Shaping a minibinder against a bacterial Smr domain

The surface in question belongs to a bacterial Smr domain-containing protein. It is a helical stretch flanked by loops, where a tryptophan, an isoleucine and two leucines lie among charged side chains, many of them lysines. The binder meant to cover it is a 65-residue miniprotein with three helices.

Target sequence: MLKTINLEEGFPTVEQARQKMLRELDLARRAGHKGVKLIHGYGSSGVGGEIRLSVGRALQEMKRHGEIAFVIYGENWGISDPDTWALLKLRPSLKKEEDLGRKNRGITVVWF

Starting binder: MDYLDAAAGEDGLYNLTEEDKEILKEHGDEFSKFLEENEDYTEEDVDAAFEAANEAVLALRKANQ

Modelled complex:
């Protein structure tokens, strides 16, 4: 079950969105959530594009430090992606997620 | 993290070969195309596509033993 974290609400700066992501990921992990869906936007805003890039860099750093297990970008959120395939084996209920297989570039899935 | 090790079995998901990944890509691309063409897909359609990919990977691993 994915907790949704919306990073584009309130027209934040890129840095504000990044800091929100860091806070909300930490809170979600401590609350026992197994994963989250980050909404950072697609196709409608240049700020959304920069948010996506900044978030992606931060997530890769977190993965390298062992803080998160998977970062699955929305365009890869589908059976063709090995990480997604493995996650669906572990958590069959994720097959119900509406973005699965849709190549939605406005979201990123994070699994702790 | 332990979930991924358990789901992948003794070899772990990190032991997927490039051939395994190619099979997953083929099955996943086919299903993504199906989703684009079928707005009314069901959870059973997702299950079937996933199981077909899983069975194909397992079959490849048996052939390589």
């Amino acid at each position: 079950m994915l907790k949704t974290i919306n990073l584009e609400e309130g027209f934040p700066t890129v840095e504000q969105a990044r800091q929100k992501m860091l806070r909300e990921l930490d809170l979600a992990r401590r609350a026992g959530h197994k994963g989250v869906k980050l909404i950072h936007g697609y196709g409608s805003s240049g700020v959304g594009g920069e948010i996506r890039l900044s978030v992606g860099r931060a997530l890769q750093e977190m993965k390298r430090h062992g803080e998160i297990a998977f970062v699955i970008y929305g365009e890869n959120w589908g059976i063709s992606d090995p990480d997604t395939w493995a996650l669906l084996k572990l958590r069959p209920s994720l097959k119900k997620e509406e973005d699965l297989g849709r190549k939605n570039r406005g979201i990123t899935v994070v699994w702790f | 993290m332990d979930y991924l090790d358990a789901a992948a079995g003794e070899d772990g998901l990190y032991n997927l070969t490039e051939e395994d990944k190619e099979i997953l890509k083929e099955h996943g691309d086919e299903f993504s195309k199906f989703l684009e063409e079928n707005e009314d897909y069901t959870e059973e359609d997702v299950d079937a596509a996933f199981e077909a990919a899983n069975e194909a990977v397992l079959a490849l691993r048996k052939a390589n033993q």

Each step makes one or more substitutions in the current lead, the best design so far, and is judged against it. All structures and binding effects here are predicted by computer, and none is measured in a lab.

Problem: The starting binder has no reliable placement on the target, so its residues have no contacts to describe. What does L35D, in its second helix, do?

Solution: The variant is inferior by the score. It has no reliable placement either, so contacts cannot explain the drop.

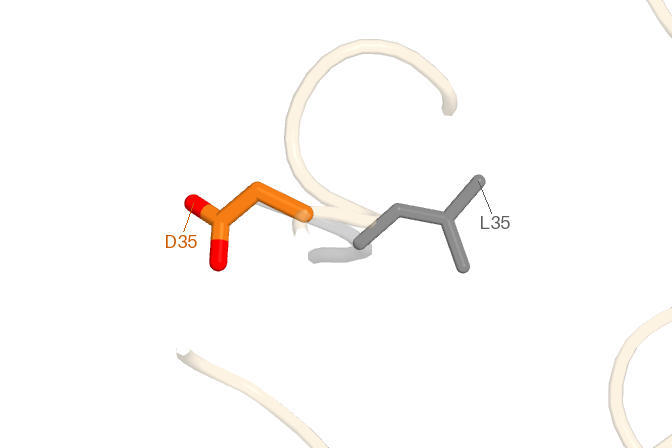
Binder substitution L35D, with the old side chain gray and the new one orange; target residues, blue in these close-ups, are too distant to appear here. Each close-up shows one of several predicted models, with close polar atoms joined by dashes; the text follows the consensus of the predictions, so the two can differ.

Problem: Still without known contacts, what happens when the binder takes Y3V in its first helix, with K21Y and L24S in its second?

Solution: By the score, this trio is inferior to the starting design. The binding position stays uncertain, and no one substitution can be blamed.

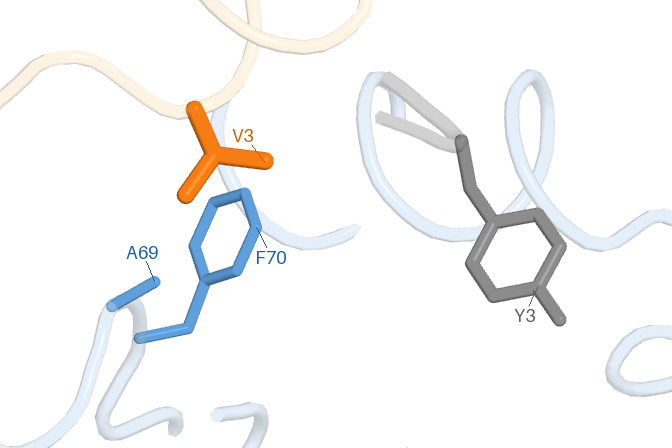
Binder substitution Y3V, with target A69 and F70.

Problem: Binder N54, in the third helix, has no established partner either. How does N54E fare?

Solution: It is far superior by the score and becomes the current lead. The binder now takes a well-defined position, with E54 resting against target W85. Glutamate is longer than asparagine, and its extra methylene may help it reach the tryptophan ring.

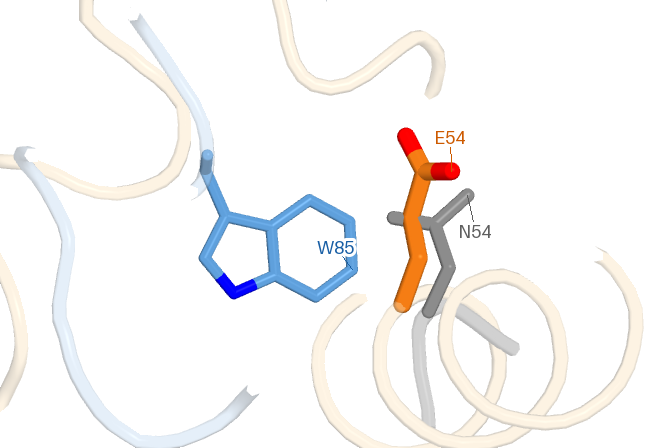
Binder substitution N54E beside target W85.

Problem: In a binder loop, L13 lies against target W85 and Y14 against target P82, while D29 in the second helix forms a salt bridge with target K103. What comes of L13Y, Y14F and D29M together?

Solution: The result is far inferior by the score, and the binder's position becomes uncertain again. Methionine cannot keep the salt bridge, and tyrosine may fit poorly beside W85, but these effects cannot be separated.

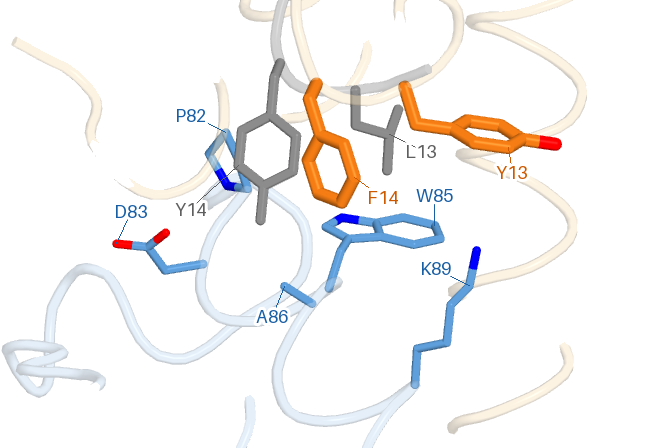
Binder substitutions L13Y and Y14F, with target P82, D83, W85, A86 and K89.

Problem: Binder loop residue Y41 just brushes target E97, E98 and R102. What does Y41E change?

Solution: By the score it is far inferior, and no dependable binding position remains. A likely reason is that the new negative charge sits near two target glutamates, whose repulsion could outweigh any attraction to the arginine.

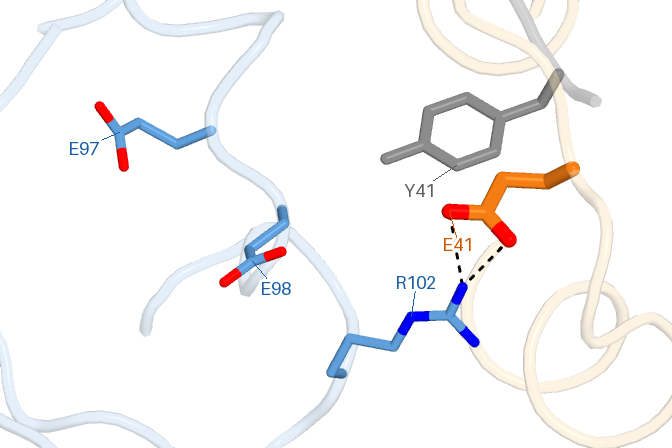
Binder substitution Y41E, with target E97, E98 and R102.

Problem: In the binder's second helix, K25 grazes target S80 and D20 has no lasting contact, nor does N64 in the third. How do D20E, K25E and N64K perform together?

Solution: The combination is superior by the score, and all three are carried forward. E25 lightly meets target S80 and K103, E20 and K64 have no steady partners, and binder Y3 now leans on target W85. An acid near K103 looks sensible, but this step cannot show which substitution helps.

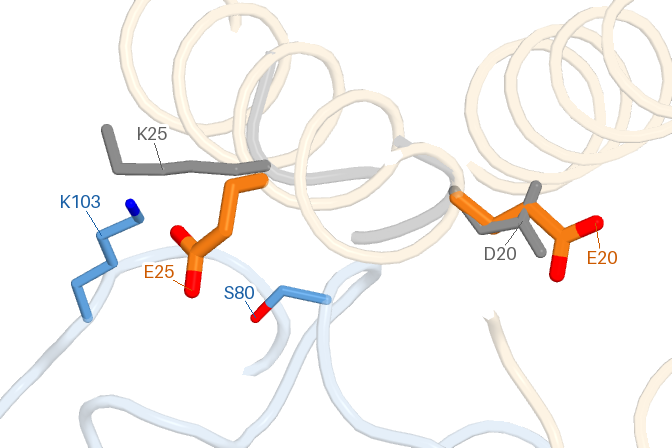
Binder substitutions K25E and D20E, with target S80 and K103.

Problem: Binder E54 rests against target W85. What if E54F puts an aromatic ring there?

Solution: Far superior by the score, this variant is the new lead. F54 keeps the contact with W85, and a nonpolar ring probably suits the broad face of tryptophan better than glutamate or asparagine does.

The surroundings shift too. Binder L4 moves from target W85 to L88, binder A7 settles against W85, and binder E43 gains a salt bridge with target K95. Binder Y14 gives up its contact with target P82 and its hydrogen bond to D83.

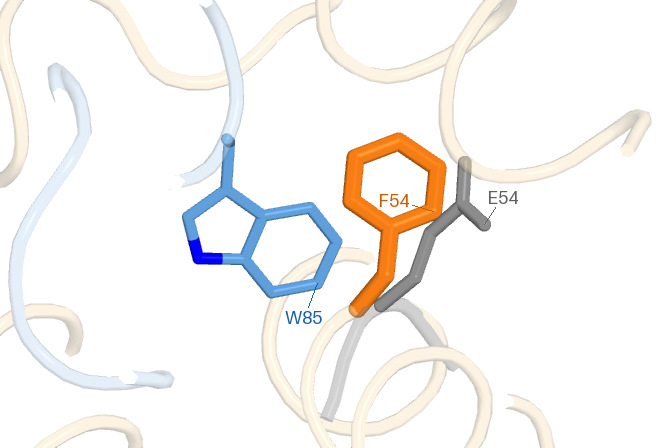
Binder substitution E54F beside target W85.

Problem: A49, in the binder's third helix, only skims target I79. What does the much larger side chain of A49Y do?

Solution: The two designs are about level by the score, so the lead stays. Y49 still only skims I79, and binder M1 loses contact with target P92. The added bulk seems to find little more surface to cover.

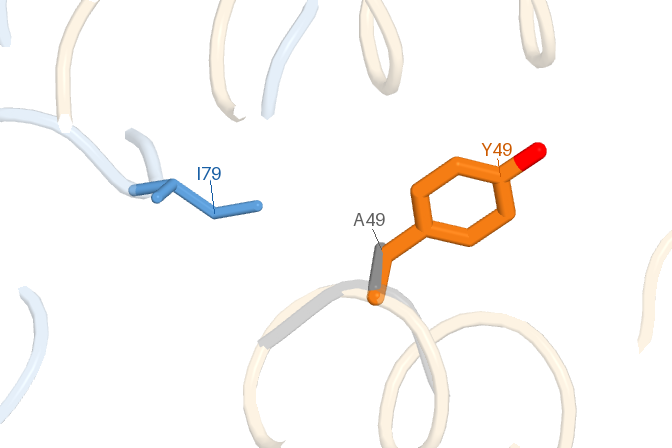
Binder substitution A49Y near target I79.

Problem: Binder loop residue L16 brushes target P82. In the second helix, E36 brushes target R102, and E25 now has a hydrogen bond to target S80 and a salt bridge with K103. What follows from L16P, E25K and E36K?

Solution: The score is essentially unchanged, and the substitutions are not kept. P16 sits against P82, while K25 and K36 only graze S80 and R102, respectively. Binder L4 and Y14 gain contact with target W85, and Y14 also with A86. The new packing may offset the lost polar bonds, or those bonds may matter little.

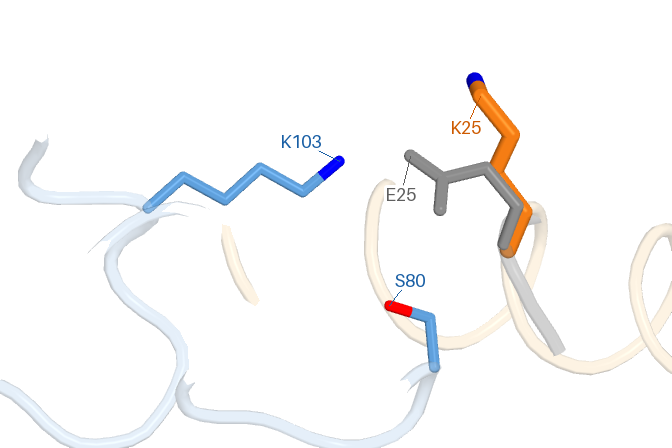
Binder substitution E25K, with target S80 and K103.

Problem: Binder L13 lies on target W85. In the second helix, L24 grazes target I79 and S80, and F31 presses against target I79 and G101. How does the binder take L13E, L24V and F31I?

Solution: It comes out far inferior by the score, with no settled position. Placing a charge beside W85 and removing the ring that spans two target loops are both plausible costs, though neither is tested alone.

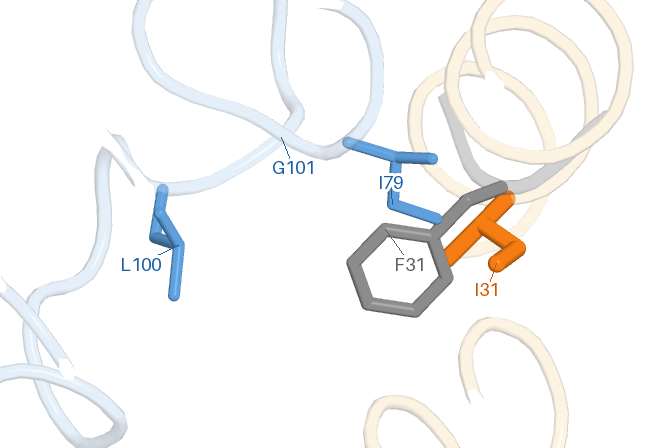
Binder substitution F31I, with target I79, L100 and G101.

Problem: Binder L24 and F31 have those same contacts, and D47 in the third helix forms a salt bridge with target K95. What about L24P, F31W and D47L?

Solution: This set is far inferior by the score, and the binder can no longer be placed with confidence. Any of the three could be responsible: proline disrupts helices, tryptophan needs more room than phenylalanine, and leucine cannot form a salt bridge.

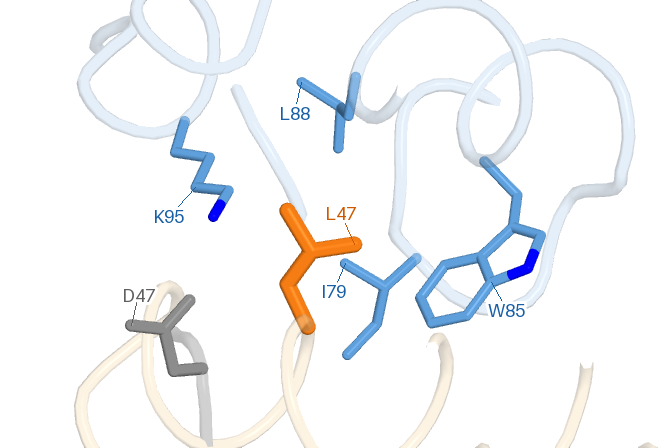
Binder substitution D47L, with target I79, W85, L88 and K95.

Problem: Binder L24 makes only glancing contact with target I79 and S80. What does L24R do alone?

Solution: By the score, it is far inferior to the current lead. R24 gains a hydrogen bond to the backbone of I79 and lies against target W85, and binder Y14 regains target P82. However, binder Y3 loses W85 and binder F50 loses target L100. The arginine may disturb the nonpolar packing while bringing a charge somewhere costly to bury it.

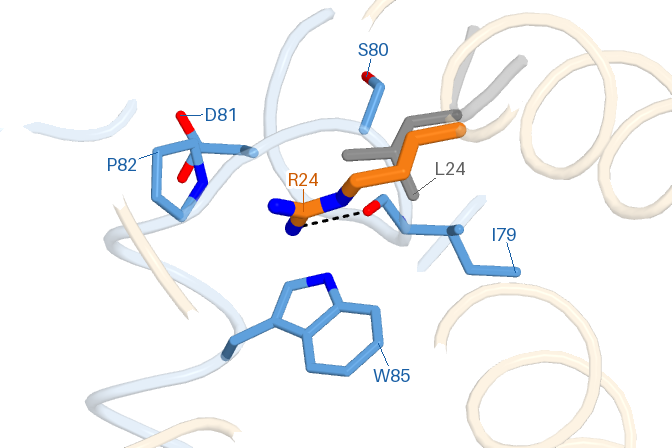
Binder substitution L24R, with target I79, S80, D81, P82 and W85.

Problem: F50, in the binder's third helix, nestles among target G78, I79, T84, W85, L88 and L100. What is the effect of adding one hydroxyl through F50Y?

Solution: The tyrosine version is far inferior by the score and has no reliable position. This largely nonpolar pocket probably offers the hydroxyl neither room nor a hydrogen-bonding partner to replace water.

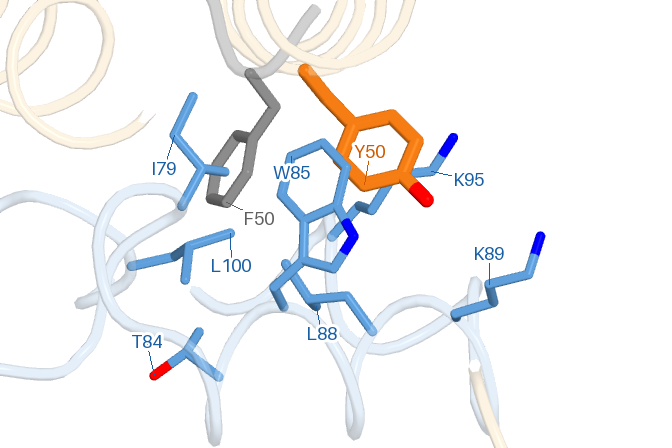
Binder substitution F50Y, with target residues including I79, T84, W85, L88 and L100.

Problem: Binder E25 bonds with target S80 and K103, L35 lies against target G101 and R102, and F54 covers target W85. Where do E25D, L35K and F54S take the design?

Solution: They leave it far inferior by the score, with its placement uncertain. Serine removes the ring that helped at position 54, and lysine brings a positive charge toward R102. Both are reasonable suspects, but the three substitutions cannot be disentangled.

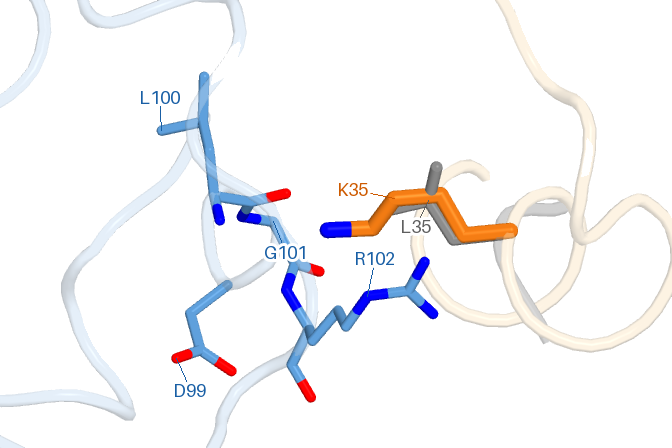
Binder substitution L35K, with target D99, L100, G101 and R102.

Problem: Binder L13 meets target W85 from its loop. How does a ring do there, with L13F?

Solution: Phenylalanine is inferior to leucine by the score. F13 still lies against W85, but binder M1 loses target P92. The larger side chain may nudge the binder's N-terminal end out of place.

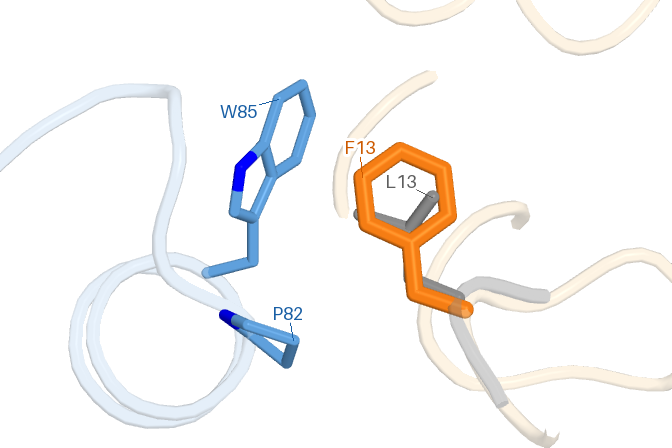
Binder substitution L13F, with target P82 and W85.

Problem: At the binder's N-terminus, M1 touches target P92 and K95. In the third helix, V46 also touches K95, and F50 fills its pocket. What do M1L, V46Y and F50W bring?

Solution: The score puts this variant as far inferior. L1 keeps only K95, Y46 reaches both K95 and target L100, and W50 meets the same residues as F50, while binder F31 loses target G101. Two enlarged side chains may prop the surfaces apart, though neither is isolated here.

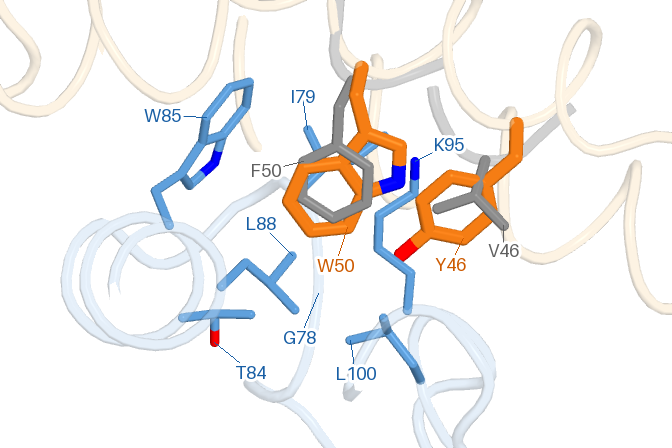
Binder substitutions F50W and V46Y, with target residues including I79, W85, L88, K95 and L100.

Problem: L4, in the binder's first helix, rests on target L88 and K89. What happens with L4S?

Solution: Serine proves far inferior by the score. S4 merely brushes K89, binder M1 loses target P92, and binder A7 loses target W85. The leucine's nonpolar bulk probably holds this whole end of the binder against the target.

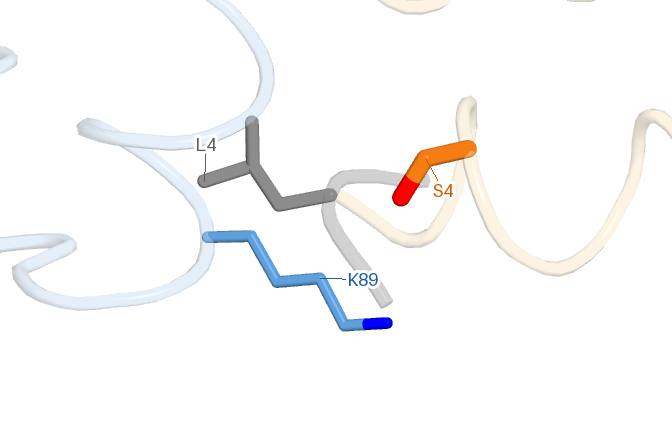
Binder substitution L4S near target K89.

Problem: Binder E25 has its hydrogen bond to target S80 and its salt bridge with K103. What does E25K do by itself?

Solution: It is roughly equal by the score, and the lead keeps E25. K25 loses both bonds and sits close to the like charge of K103, so the contacts do not explain the result. These bonds apparently contribute little, which also cautions against crediting K25E alone for the earlier gain.

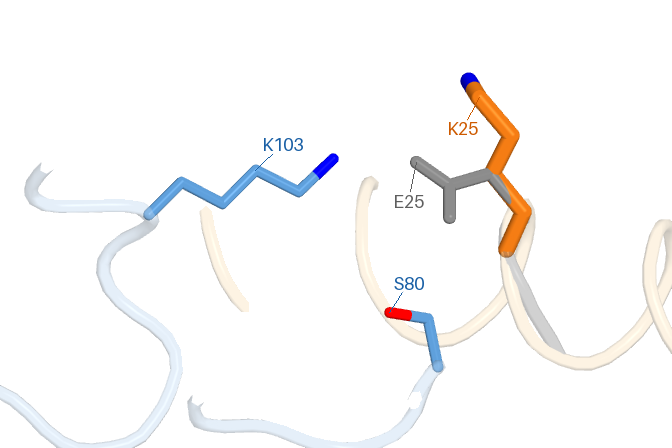
The single binder substitution E25K, with target S80 and K103.

The best design overall is the one produced by the E54F step. It differs from the start by D20E, K25E, N54F and N64K, is far superior to it by the score, and has a confidently predicted interface.

Final binder: MDYLDAAAGEDGLYNLTEEEKEILEEHGDEFSKFLEENEDYTEEDVDAAFEAAFEAVLALRKAKQ

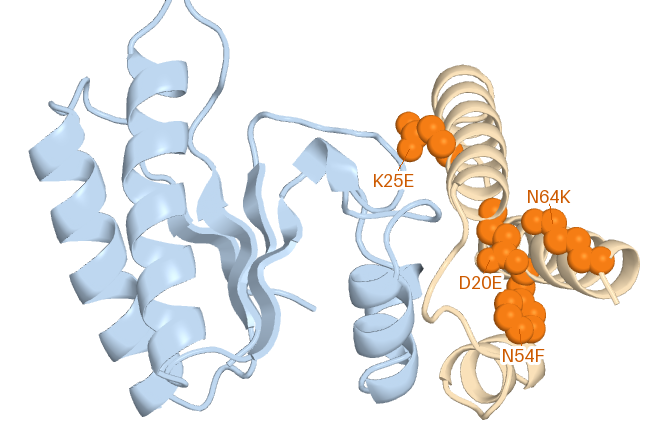
The final complex, with the target pale blue, the binder pale orange and the side chains that differ from the start as orange spheres.

For this target, the predictions favor closely fitted nonpolar packing around W85 and the pocket beside it. Binder position 50 does best with phenylalanine, and position 54 does far better with phenylalanine than with glutamate or asparagine. Leucine is favored at position 13, against target W85, and at position 4, against target L88 and K89, with binder Y3 and A7 completing the cluster. Binder F31 and L35 cover the target's loops around I79, G101 and R102, though their individual importance is less certain.

Around that core, the favored design sets acids opposite the target's lysines: binder D5 with K89, E43 and D47 with K95, and E25 and D29 with K103. Not every pair is essential, since position 25 tolerates a reversed charge. The predictions argue against a hydroxyl, and possibly extra bulk, at binder position 50, a ring at 13, a small polar residue at 4, arginine at 24, and an acid at 41 near the target's glutamates.